The target is an SMc04008-like domain-containing protein from an unclassified Erythrobacter.

Target sequence: MTDQTDPLDSLDDEVAAAAFRRLVRHLRHRHDAQNIELMGLAGFCRNCLADWIRDAGYDGEKAQARELIHGMPMDEWKATKQQPATQEQIEAMEKSLTKNRADLR

Starting nanobody, numbered sequentially along the chain: EVQLVESGGGLVQTGGSLRLSCTASGSIKSLAITGWYRQVPGTQYELVAGILLSVKTMYEDSVKGRFTISRDNAKNTLYLQMNSLKPEDTGMYYCAGLDLDDQDYSWGQGTQVTVSS

A model of the two together, with the target as the first chain:
């Protein structure tokens, strides 16, 4: 039996999609926030969003989904936007991952 | 992209042992964090055992002393030795790891462990 009480499930798809696109573009702009930092803070990152659209039915391969979310091929992102992880970022991510659930990755 | 494939699950009686294996398609050394997660029926996923900061191991409290995680870089494989198994250990076990170069997380498809009372 589907639980119909969560108001989020009633949000109009067009509104949700517009907000999602705004989120993605904002994350592209804020490239100073590294994927590993997002993982440490909230247990998900841009790569997770790419996984989520594939889970939701996007027909592209993993690399295409990554490119769609990041706004460029991942090789270019790694060369021009990504910074090497610091020890502190790794530790923060490790602590954060102990709190994750597969349905919230 | 590193792909992970689990094996070694099965049906075992209480008190028995199993050894899970997880083979990586790329170099497992590129994964800063590697670990085994499980989903016990009706529950959330939880970290069972992990190798953190290359040399530090970590275990969920209920498995300490019974489970041992290890990694063989030459064989590109992560292991979970599970001893003194209990019915509450029943669940789907997943190998997972984070590739720091890509800052991307990979999961295997899982292997079922069933412990009969």
């Amino acid at each position: 039996m589907t639980d119909q009480t969560d108001p989020l499930d009633s949000l109009d798809d067009e509104v949700a999609a517009a907000a999602f696109r705004r989120l993605v573009r904002h994350l592209r702009h804020r490239h100073d926030a590294q994927n590993i930092e997002l993982m440490g803070l909230a247990g998900f990152c841009r790569n997770c969003l790419a996984d989520w659209i594939r889970d939701a039915g996007y027909d592209g391969e993993k690399a295409q989904a990554r490119e769609l979310i990041h706004g460029m091929p991942m090789d270019e992102w790694k060369a021009t936007k990504q910074q090497p992880a610091t020890q502190e970022q790794i530790e923060a991510m490790e602590k954060s991952l102990t709190k994750n659930r597969a349905d919230l990755r | 992209e590193v792909q992970l494939v689990e094996s070694g699950g099965g049906l075992v009686q209480t008190g028995g042992s199993l050894r899970l294996s997880c083979t990586a398609s790329g170099s497992i050394k590129s994964l800063a964090i590697t670990g085994w997660y499980r989903q016990v029926p009706g529950t959330q996923y939880e970290l069972v055992a992990g190798i953190l900061l290359s040399v530090k191991t970590m275990y969920e409290d209920s498995v300490k002393g019974r489970f041992t995680i290890s990694r063989d870089n030459a064989k590109n494989t992560l292991y979970l030795q599970m001893n003194s198994l209990k019915p509450e250990d029943t669940g789907m076990y997943y190998c997972a790891g984070l590739d720091l170069d890509d800052q991307d997380y990979s999961w295997g498809q899982g292997t079922q462990v069933t412990v009969s009372s």

All structures and effects on binding described here come from a computer model's assessment of the interface, not from measurements.

## Variant 1: Leu53Thr/Gln103Ile

Leu53Thr/Gln103Ile is predicted to stabilize the complex and becomes the running best. In CDR2, Thr53 keeps the backbone hydrogen bond to the target's Glu94, adds another through its hydroxyl, and touches Ile90. In CDR3, Ile103 gives up glutamine's hydrogen bonds to the target backbone and instead rests against Asn35 and Ile36, still bonding to Asn47 through its own backbone. Either the new polar contact or the nonpolar fit could account for the gain.

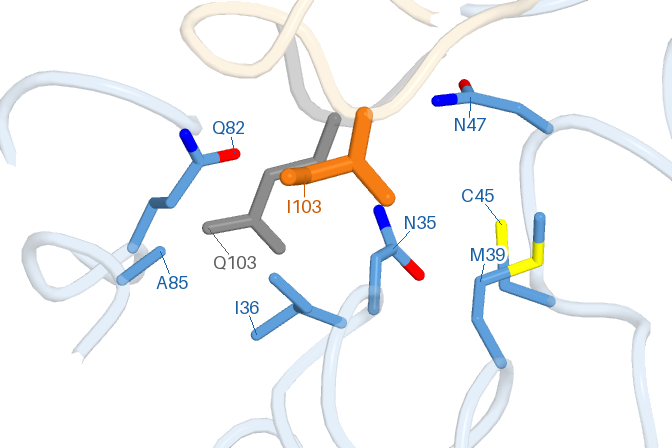
Gln103Ile near Asn35, Ile36 and Asn47, with the old side chain in gray, the new one in orange and target residues in blue. The close-ups each come from a single predicted structure, whose polar contacts are dashed; the text goes by what most predictions agree on, which may be fewer bonds.

## Variant 2: Ala32Pro/Leu52Trp

With Ala32Pro/Leu52Trp, the modelled interface deteriorates. Proline in CDR1 loses alanine's contact with the target's Glu94, while the bulky Trp52 finds no partner beyond the Glu94 that leucine already touched. The binder's Ile33 also loses its backbone hydrogen bond to that glutamate, possibly because proline constrains the loop.

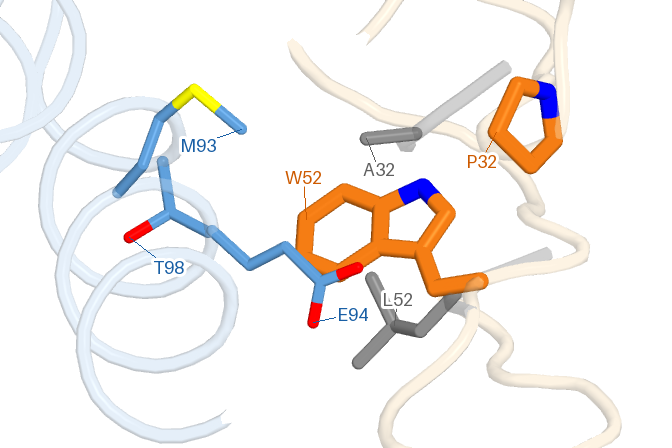
Ala32Pro and Leu52Trp beside the target's Met93, Glu94 and Thr98.

## Variant 3: Asp101Glu/Tyr105Trp

The calculation favors Asp101Glu/Tyr105Trp, and both CDR3 replacements are carried forward. Glu101 preserves aspartate's salt bridge to the target's Lys78 and its backbone hydrogen bond to Gln82. Trp105 lies against the target's Leu97, as tyrosine did, and gains a backbone hydrogen bond to Lys62. A larger ring may cover the leucine better, though its contribution is not isolated.

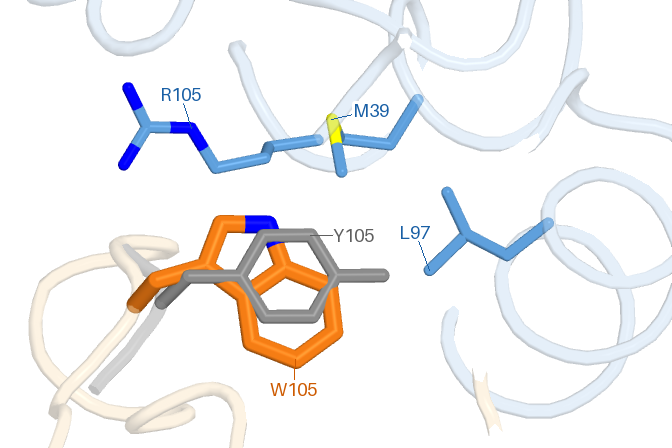
Tyr105Trp with the target's Met39, Leu97 and Arg105.

## Variant 4: Ile33Leu/Asp104Gly

Ile33Leu/Asp104Gly is predicted to destabilize the complex. Leu33 reproduces isoleucine's contacts with the target's Glu94 and Leu97, so suspicion falls on position 104 in CDR3. Asp104 forms salt bridges with the target's Lys62 and Arg66, despite sitting near the like-charged Asp51. Glycine loses both, and a new bridge from the binder's Asp102 to Arg66 apparently cannot compensate.

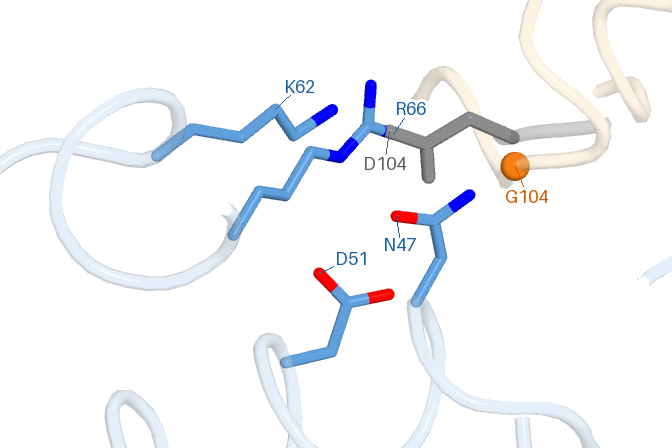
Asp104Gly among the target's Asn47, Asp51, Lys62 and Arg66.

## Variant 5: Leu52Met/Ser54Asn

The CDR2 pair Leu52Met/Ser54Asn is disfavored by the calculation. Met52 meets the target's Glu94 much as leucine did, and Asn54 only grazes it, where serine had no lasting contact. The losses appear in CDR1: Ala32 leaves Glu94, and Ile33 lets go of both Glu94 and Leu97. This suggests an indirect effect on the neighboring loop.

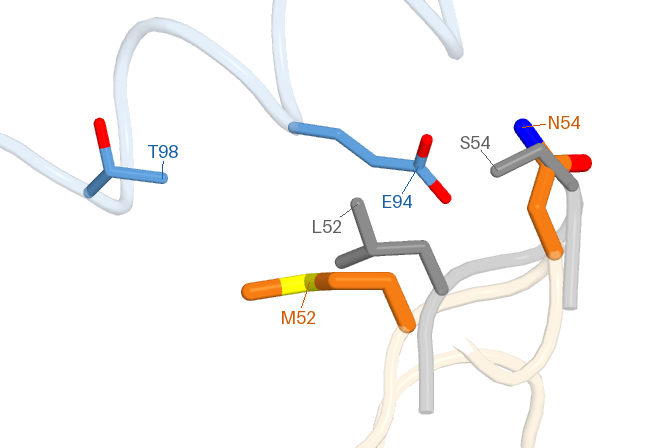
Leu52Met and Ser54Asn near the target's Glu94 and Thr98.

## Variant 6: Thr53Ile/Glu101Lys/Ile103Met

Under Thr53Ile/Glu101Lys/Ile103Met, the modelled interface deteriorates sharply. Ile53 has no hydroxyl to offer the target's Glu94, and Lys101 puts a positive charge where glutamate paired with the target's Lys78. Met103 retains isoleucine's contacts, so the two lost polar interactions are the likelier causes.

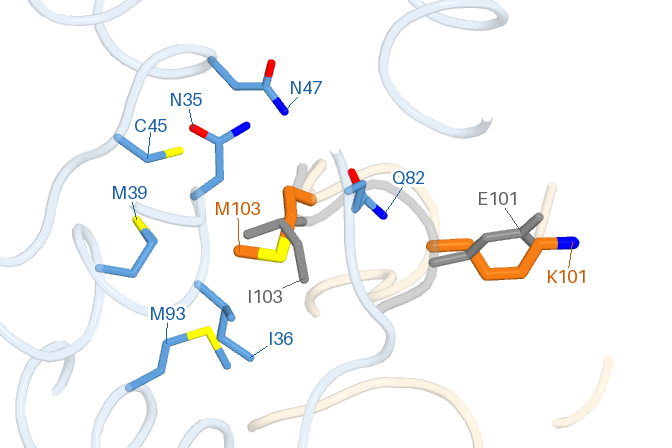
Ile103Met and Glu101Lys with the target's Asn35, Ile36, Asn47 and Gln82.

## Variant 7: Leu52Met/Val55Gly/Asp102Glu

Leu52Met/Val55Gly/Asp102Glu improves the modelled interface, and all three replacements enter the running best. Met52 still touches the target's Glu94, and neither valine nor glycine at 55 holds a target contact. The clearest change is in CDR3. Asp102 bridged to the target's Lys78, whereas Glu102, one carbon longer, bridges to both Lys78 and Arg66 and adds a backbone hydrogen bond to the arginine. That reach plausibly outweighs the loss of Trp105's bond to Lys62.

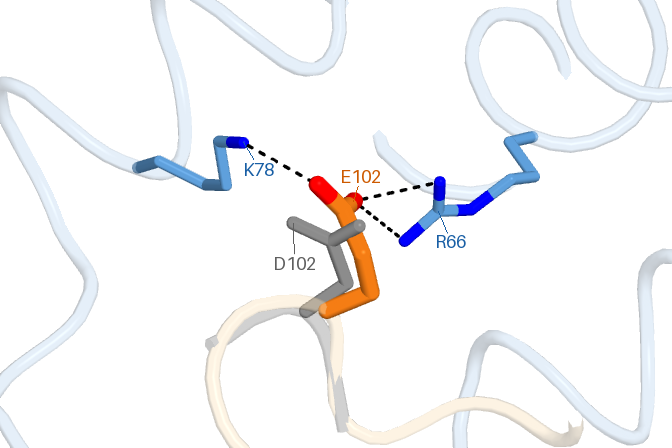
Asp102Glu with the target's Arg66 and Lys78.

## Variant 8: Glu101Tyr/Ile103Ser

Glu101Tyr/Ile103Ser is predicted to destabilize the complex substantially. Tyr101 loses the links to the target's Lys78 and Gln82. The small, polar Ser103 abandons Asn35, Ile36 and Asn47, making a backbone hydrogen bond to Arg66 instead. The nanobody settles differently, and its Glu102 loses the Arg66 salt bridge, suggesting that these CDR3 residues hold one another in place.

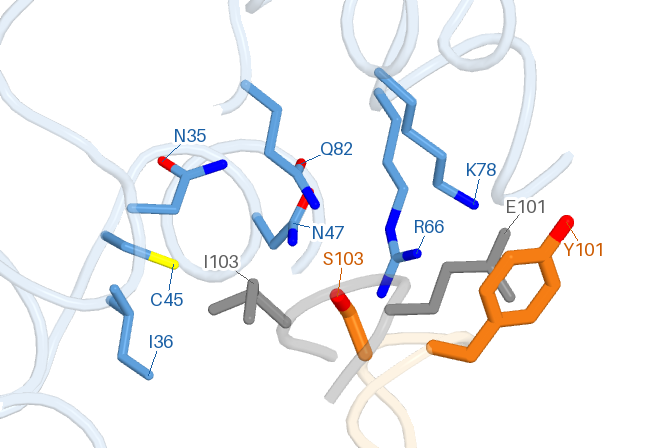
Glu101Tyr and Ile103Ser near the target's Ile36, Asn47, Arg66 and Lys78.

## Variant 9: Ala32Tyr/Asp104Tyr

The calculation strongly disfavors Ala32Tyr/Asp104Tyr. Both rings find partners on the target: Tyr32 reaches Ile90 and hydrogen-bonds to Glu94, while Tyr104 touches Lys62 and Arg66 and hydrogen-bonds to Asp51. However, aspartate's salt bridges disappear, and the binder's Ile33 loses its hold on Glu94 and Leu97. The added surface seems a poor exchange for those interactions.

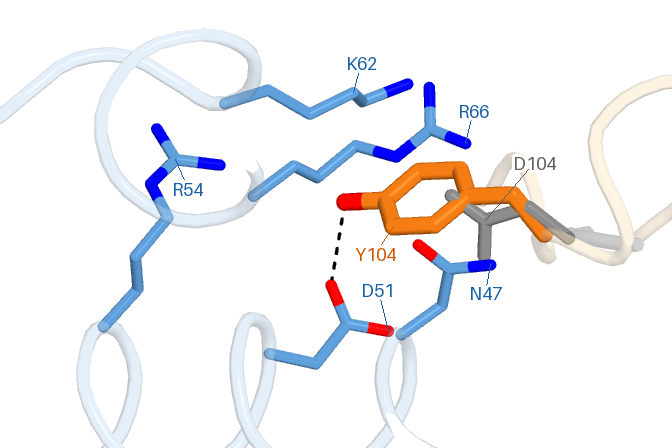
Asp104Tyr among the target's Asn47, Asp51, Lys62 and Arg66.

## Variant 10: Met58Ser/Asp104Glu

For Met58Ser/Asp104Glu, the prediction is a less stable complex. Shortening Met58 in CDR2 removes its contact with the target's Thr98. Glu104 keeps the salt bridges to Lys62 and Arg66 but no longer rests on Asn47, and the binder's Trp105 slips off Leu97. Keeping the charge is not enough here, although the serine may bear part or all of the blame.

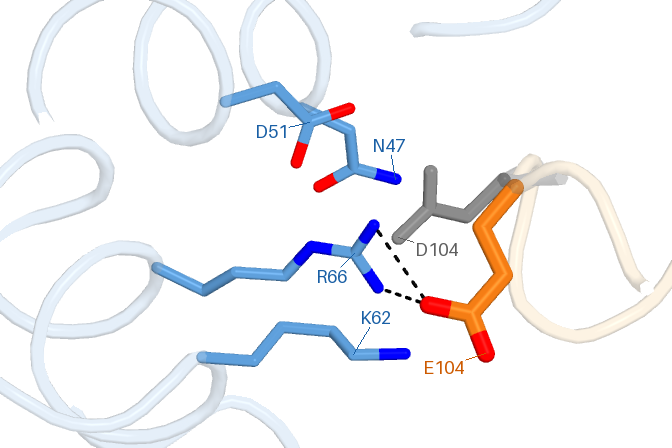
Asp104Glu beside the target's Asn47, Lys62 and Arg66.

## Variant 11: Ile33Val/Asp104Lys

Ile33Val/Asp104Lys brings a large deterioration in the modelled interface. The shorter Val33 stays on the target's Glu94 but no longer reaches Leu97. Lys104 still touches Asn47 and Arg66, yet it trades aspartate's salt bridges for a positive charge near the target's Lys62 and Arg66. Repulsion probably adds to the cost.

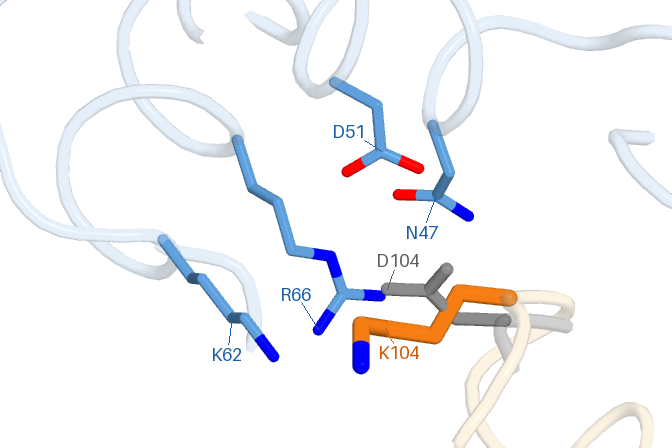
Asp104Lys with the target's Asp51, Lys62 and Arg66.

## Variant 12: Thr53Pro/Glu102Asp

Thr53Pro/Glu102Asp is disfavored by the calculation. Proline has neither a hydroxyl nor a backbone NH, and threonine's hydrogen bonds to the target's Glu94 vanish. Asp102 holds Lys78 but loses Arg66. The binder also moves, with its Ile33 coming away from Glu94 and Leu97, so both ends of the interface appear to suffer.

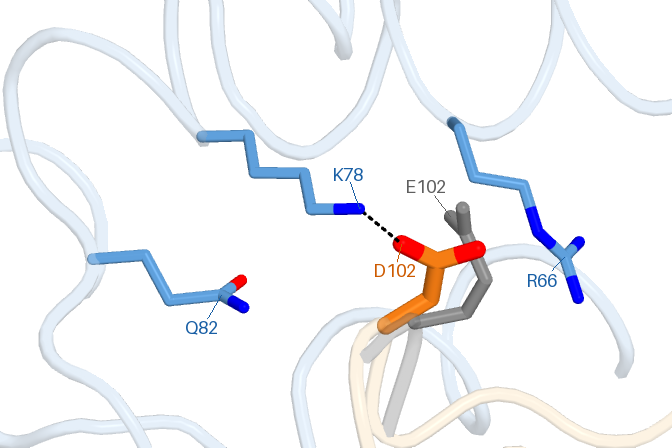
Glu102Asp near the target's Arg66, Lys78 and Gln82.

## Variant 13: Leu100Tyr/Asp104Ser

The complex is predicted to be destabilized by Leu100Tyr/Asp104Ser. In CDR3, Tyr100 keeps leucine's contact with the target's Ile90 and extends to Ala85, but the neutral Ser104 only brushes Lys62 and Arg66. The binder's Glu101 and Glu102 also lose their bridges to Lys78 and Arg66, respectively. Weakened charge pairing probably outweighs the new nonpolar contacts.

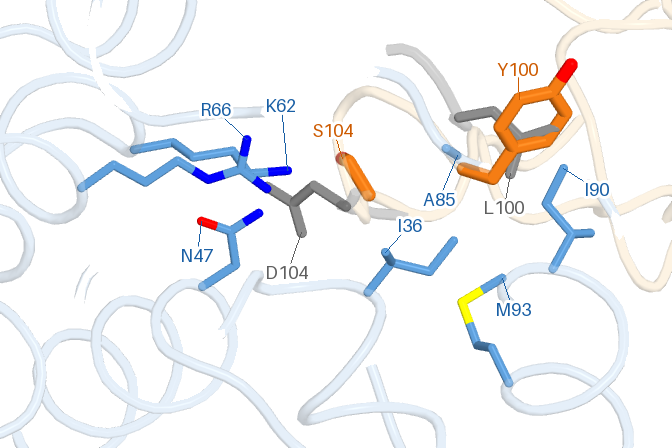
Leu100Tyr and Asp104Ser with the target's Lys62, Arg66, Ala85 and Ile90.

## Variant 14: Ile33Leu/Thr53Ser/Glu102Asp

With Ile33Leu/Thr53Ser/Glu102Asp, the modelled interface worsens. Ser53 preserves the hydrogen bonds to the target's Glu94 and adds one to Gln87, but neither it nor Leu33 keeps its predecessor's close fit against the glutamate. Asp102 again falls short of Arg66. Each replacement is conservative and each gives something up, so the cause cannot be singled out.

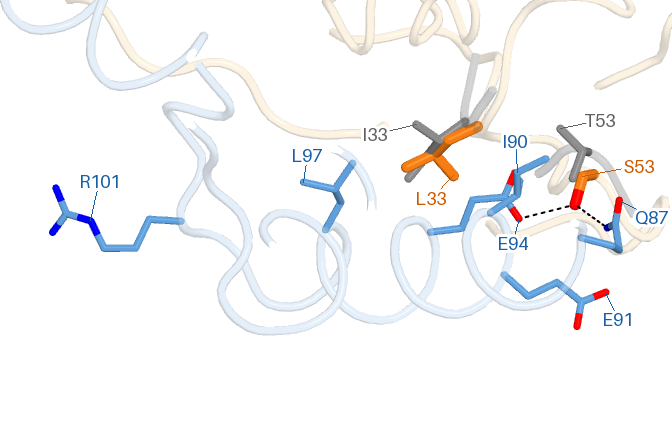
Thr53Ser and Ile33Leu near the target's Gln87, Glu94 and Leu97.

## Variant 15: Ile33Lys/Met52Lys/Thr53Ile

The calculation disfavors Ile33Lys/Met52Lys/Thr53Ile. Lysines might seem natural partners for the target's Glu94, but neither forms a salt bridge with it. Lys33 keeps the backbone hydrogen bond and the Leu97 contact, and Lys52 merely lies against the glutamate. Ile53 forfeits threonine's side-chain hydrogen bond, and the binder's Met58 leaves Thr98. Bringing unpaired charges into the interface may add a penalty.

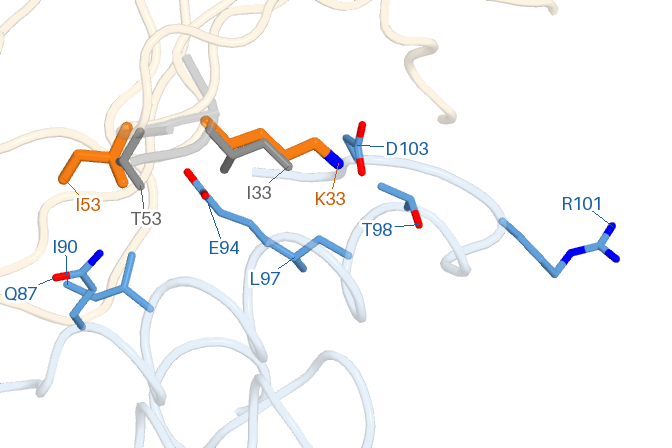
Ile33Lys and Thr53Ile beside the target's Ile90, Glu94 and Leu97.

## Variant 16: Glu102Asp/Trp105Leu

Glu102Asp/Trp105Leu is predicted to destabilize the complex. Aspartate once more keeps the target's Lys78 while losing Arg66, and Leu105 fails to maintain tryptophan's contact with Leu97. Both replacements retain their general chemistry, which suggests that reach matters at one or both positions.

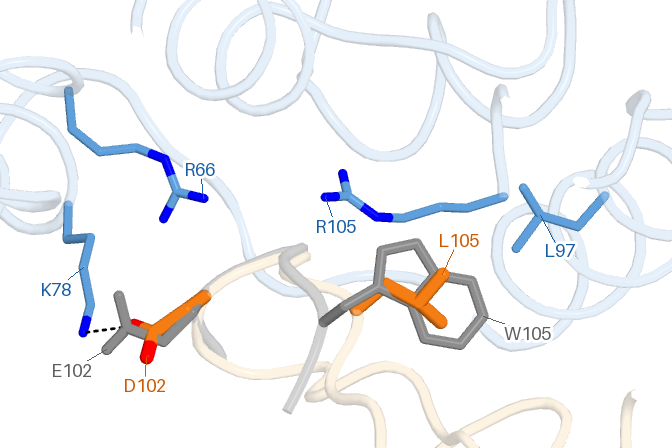
Glu102Asp and Trp105Leu with the target's Arg66, Lys78, Leu97 and Arg105.

## What the target wants from a binder

The best design overall is variant 7, which combines Leu52Met/Leu53Thr/Val55Gly/Asp101Glu/Asp102Glu/Gln103Ile/Tyr105Trp. The calculation favors it strongly over the start, with moderate confidence in the predicted interface.

Final sequence: EVQLVESGGGLVQTGGSLRLSCTASGSIKSLAITGWYRQVPGTQYELVAGIMTSGKTMYEDSVKGRFTISRDNAKNTLYLQMNSLKPEDTGMYYCAGLDLEEIDWSWGQGTQVTVSS

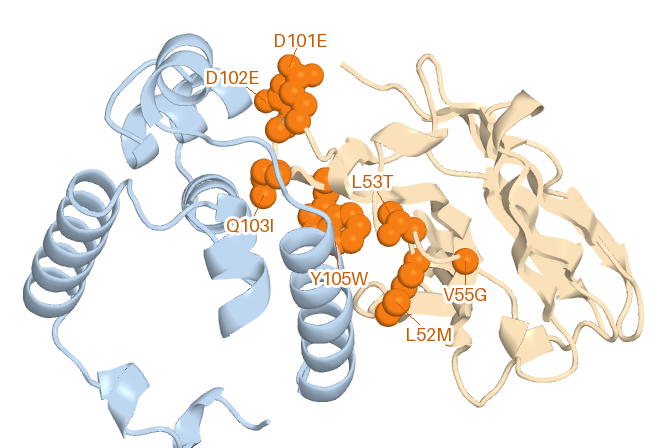
The final complex, with the target in pale blue, the binder in pale orange and side chains that differ from the start as orange spheres.

Because the replacements came in groups, preferences at single positions are inferences. Above all, the predictions favor an acidic CDR3 facing the target's basic residues: Glu101 for Lys78, the long Glu102 for both Arg66 and Lys78, and Asp104 for Lys62 and Arg66. Around those charges they favor nonpolar side chains, with Ile103 against the target's Asn35 and Ile36, Leu98 against Met93, Leu100 against Ile90, and a large aromatic at 105 against Leu97.

The other anchor is the target's Glu94. Here the predictions favor Thr53, which offers both hydrogen bonds and a close fit, together with a small Ala32 and an Ile33 that bonds to Glu94 through its backbone while reaching Leu97. The binder's Met52 also touches the glutamate, and Met58 covers the target's Thr98.

The changes to avoid, by the same calculations, are removing or reversing the CDR3 charges, shortening the side chains at 58, 102, 103 or 105, and placing proline or lysine around Glu94. Added bulk does not appear to repay a lost salt bridge.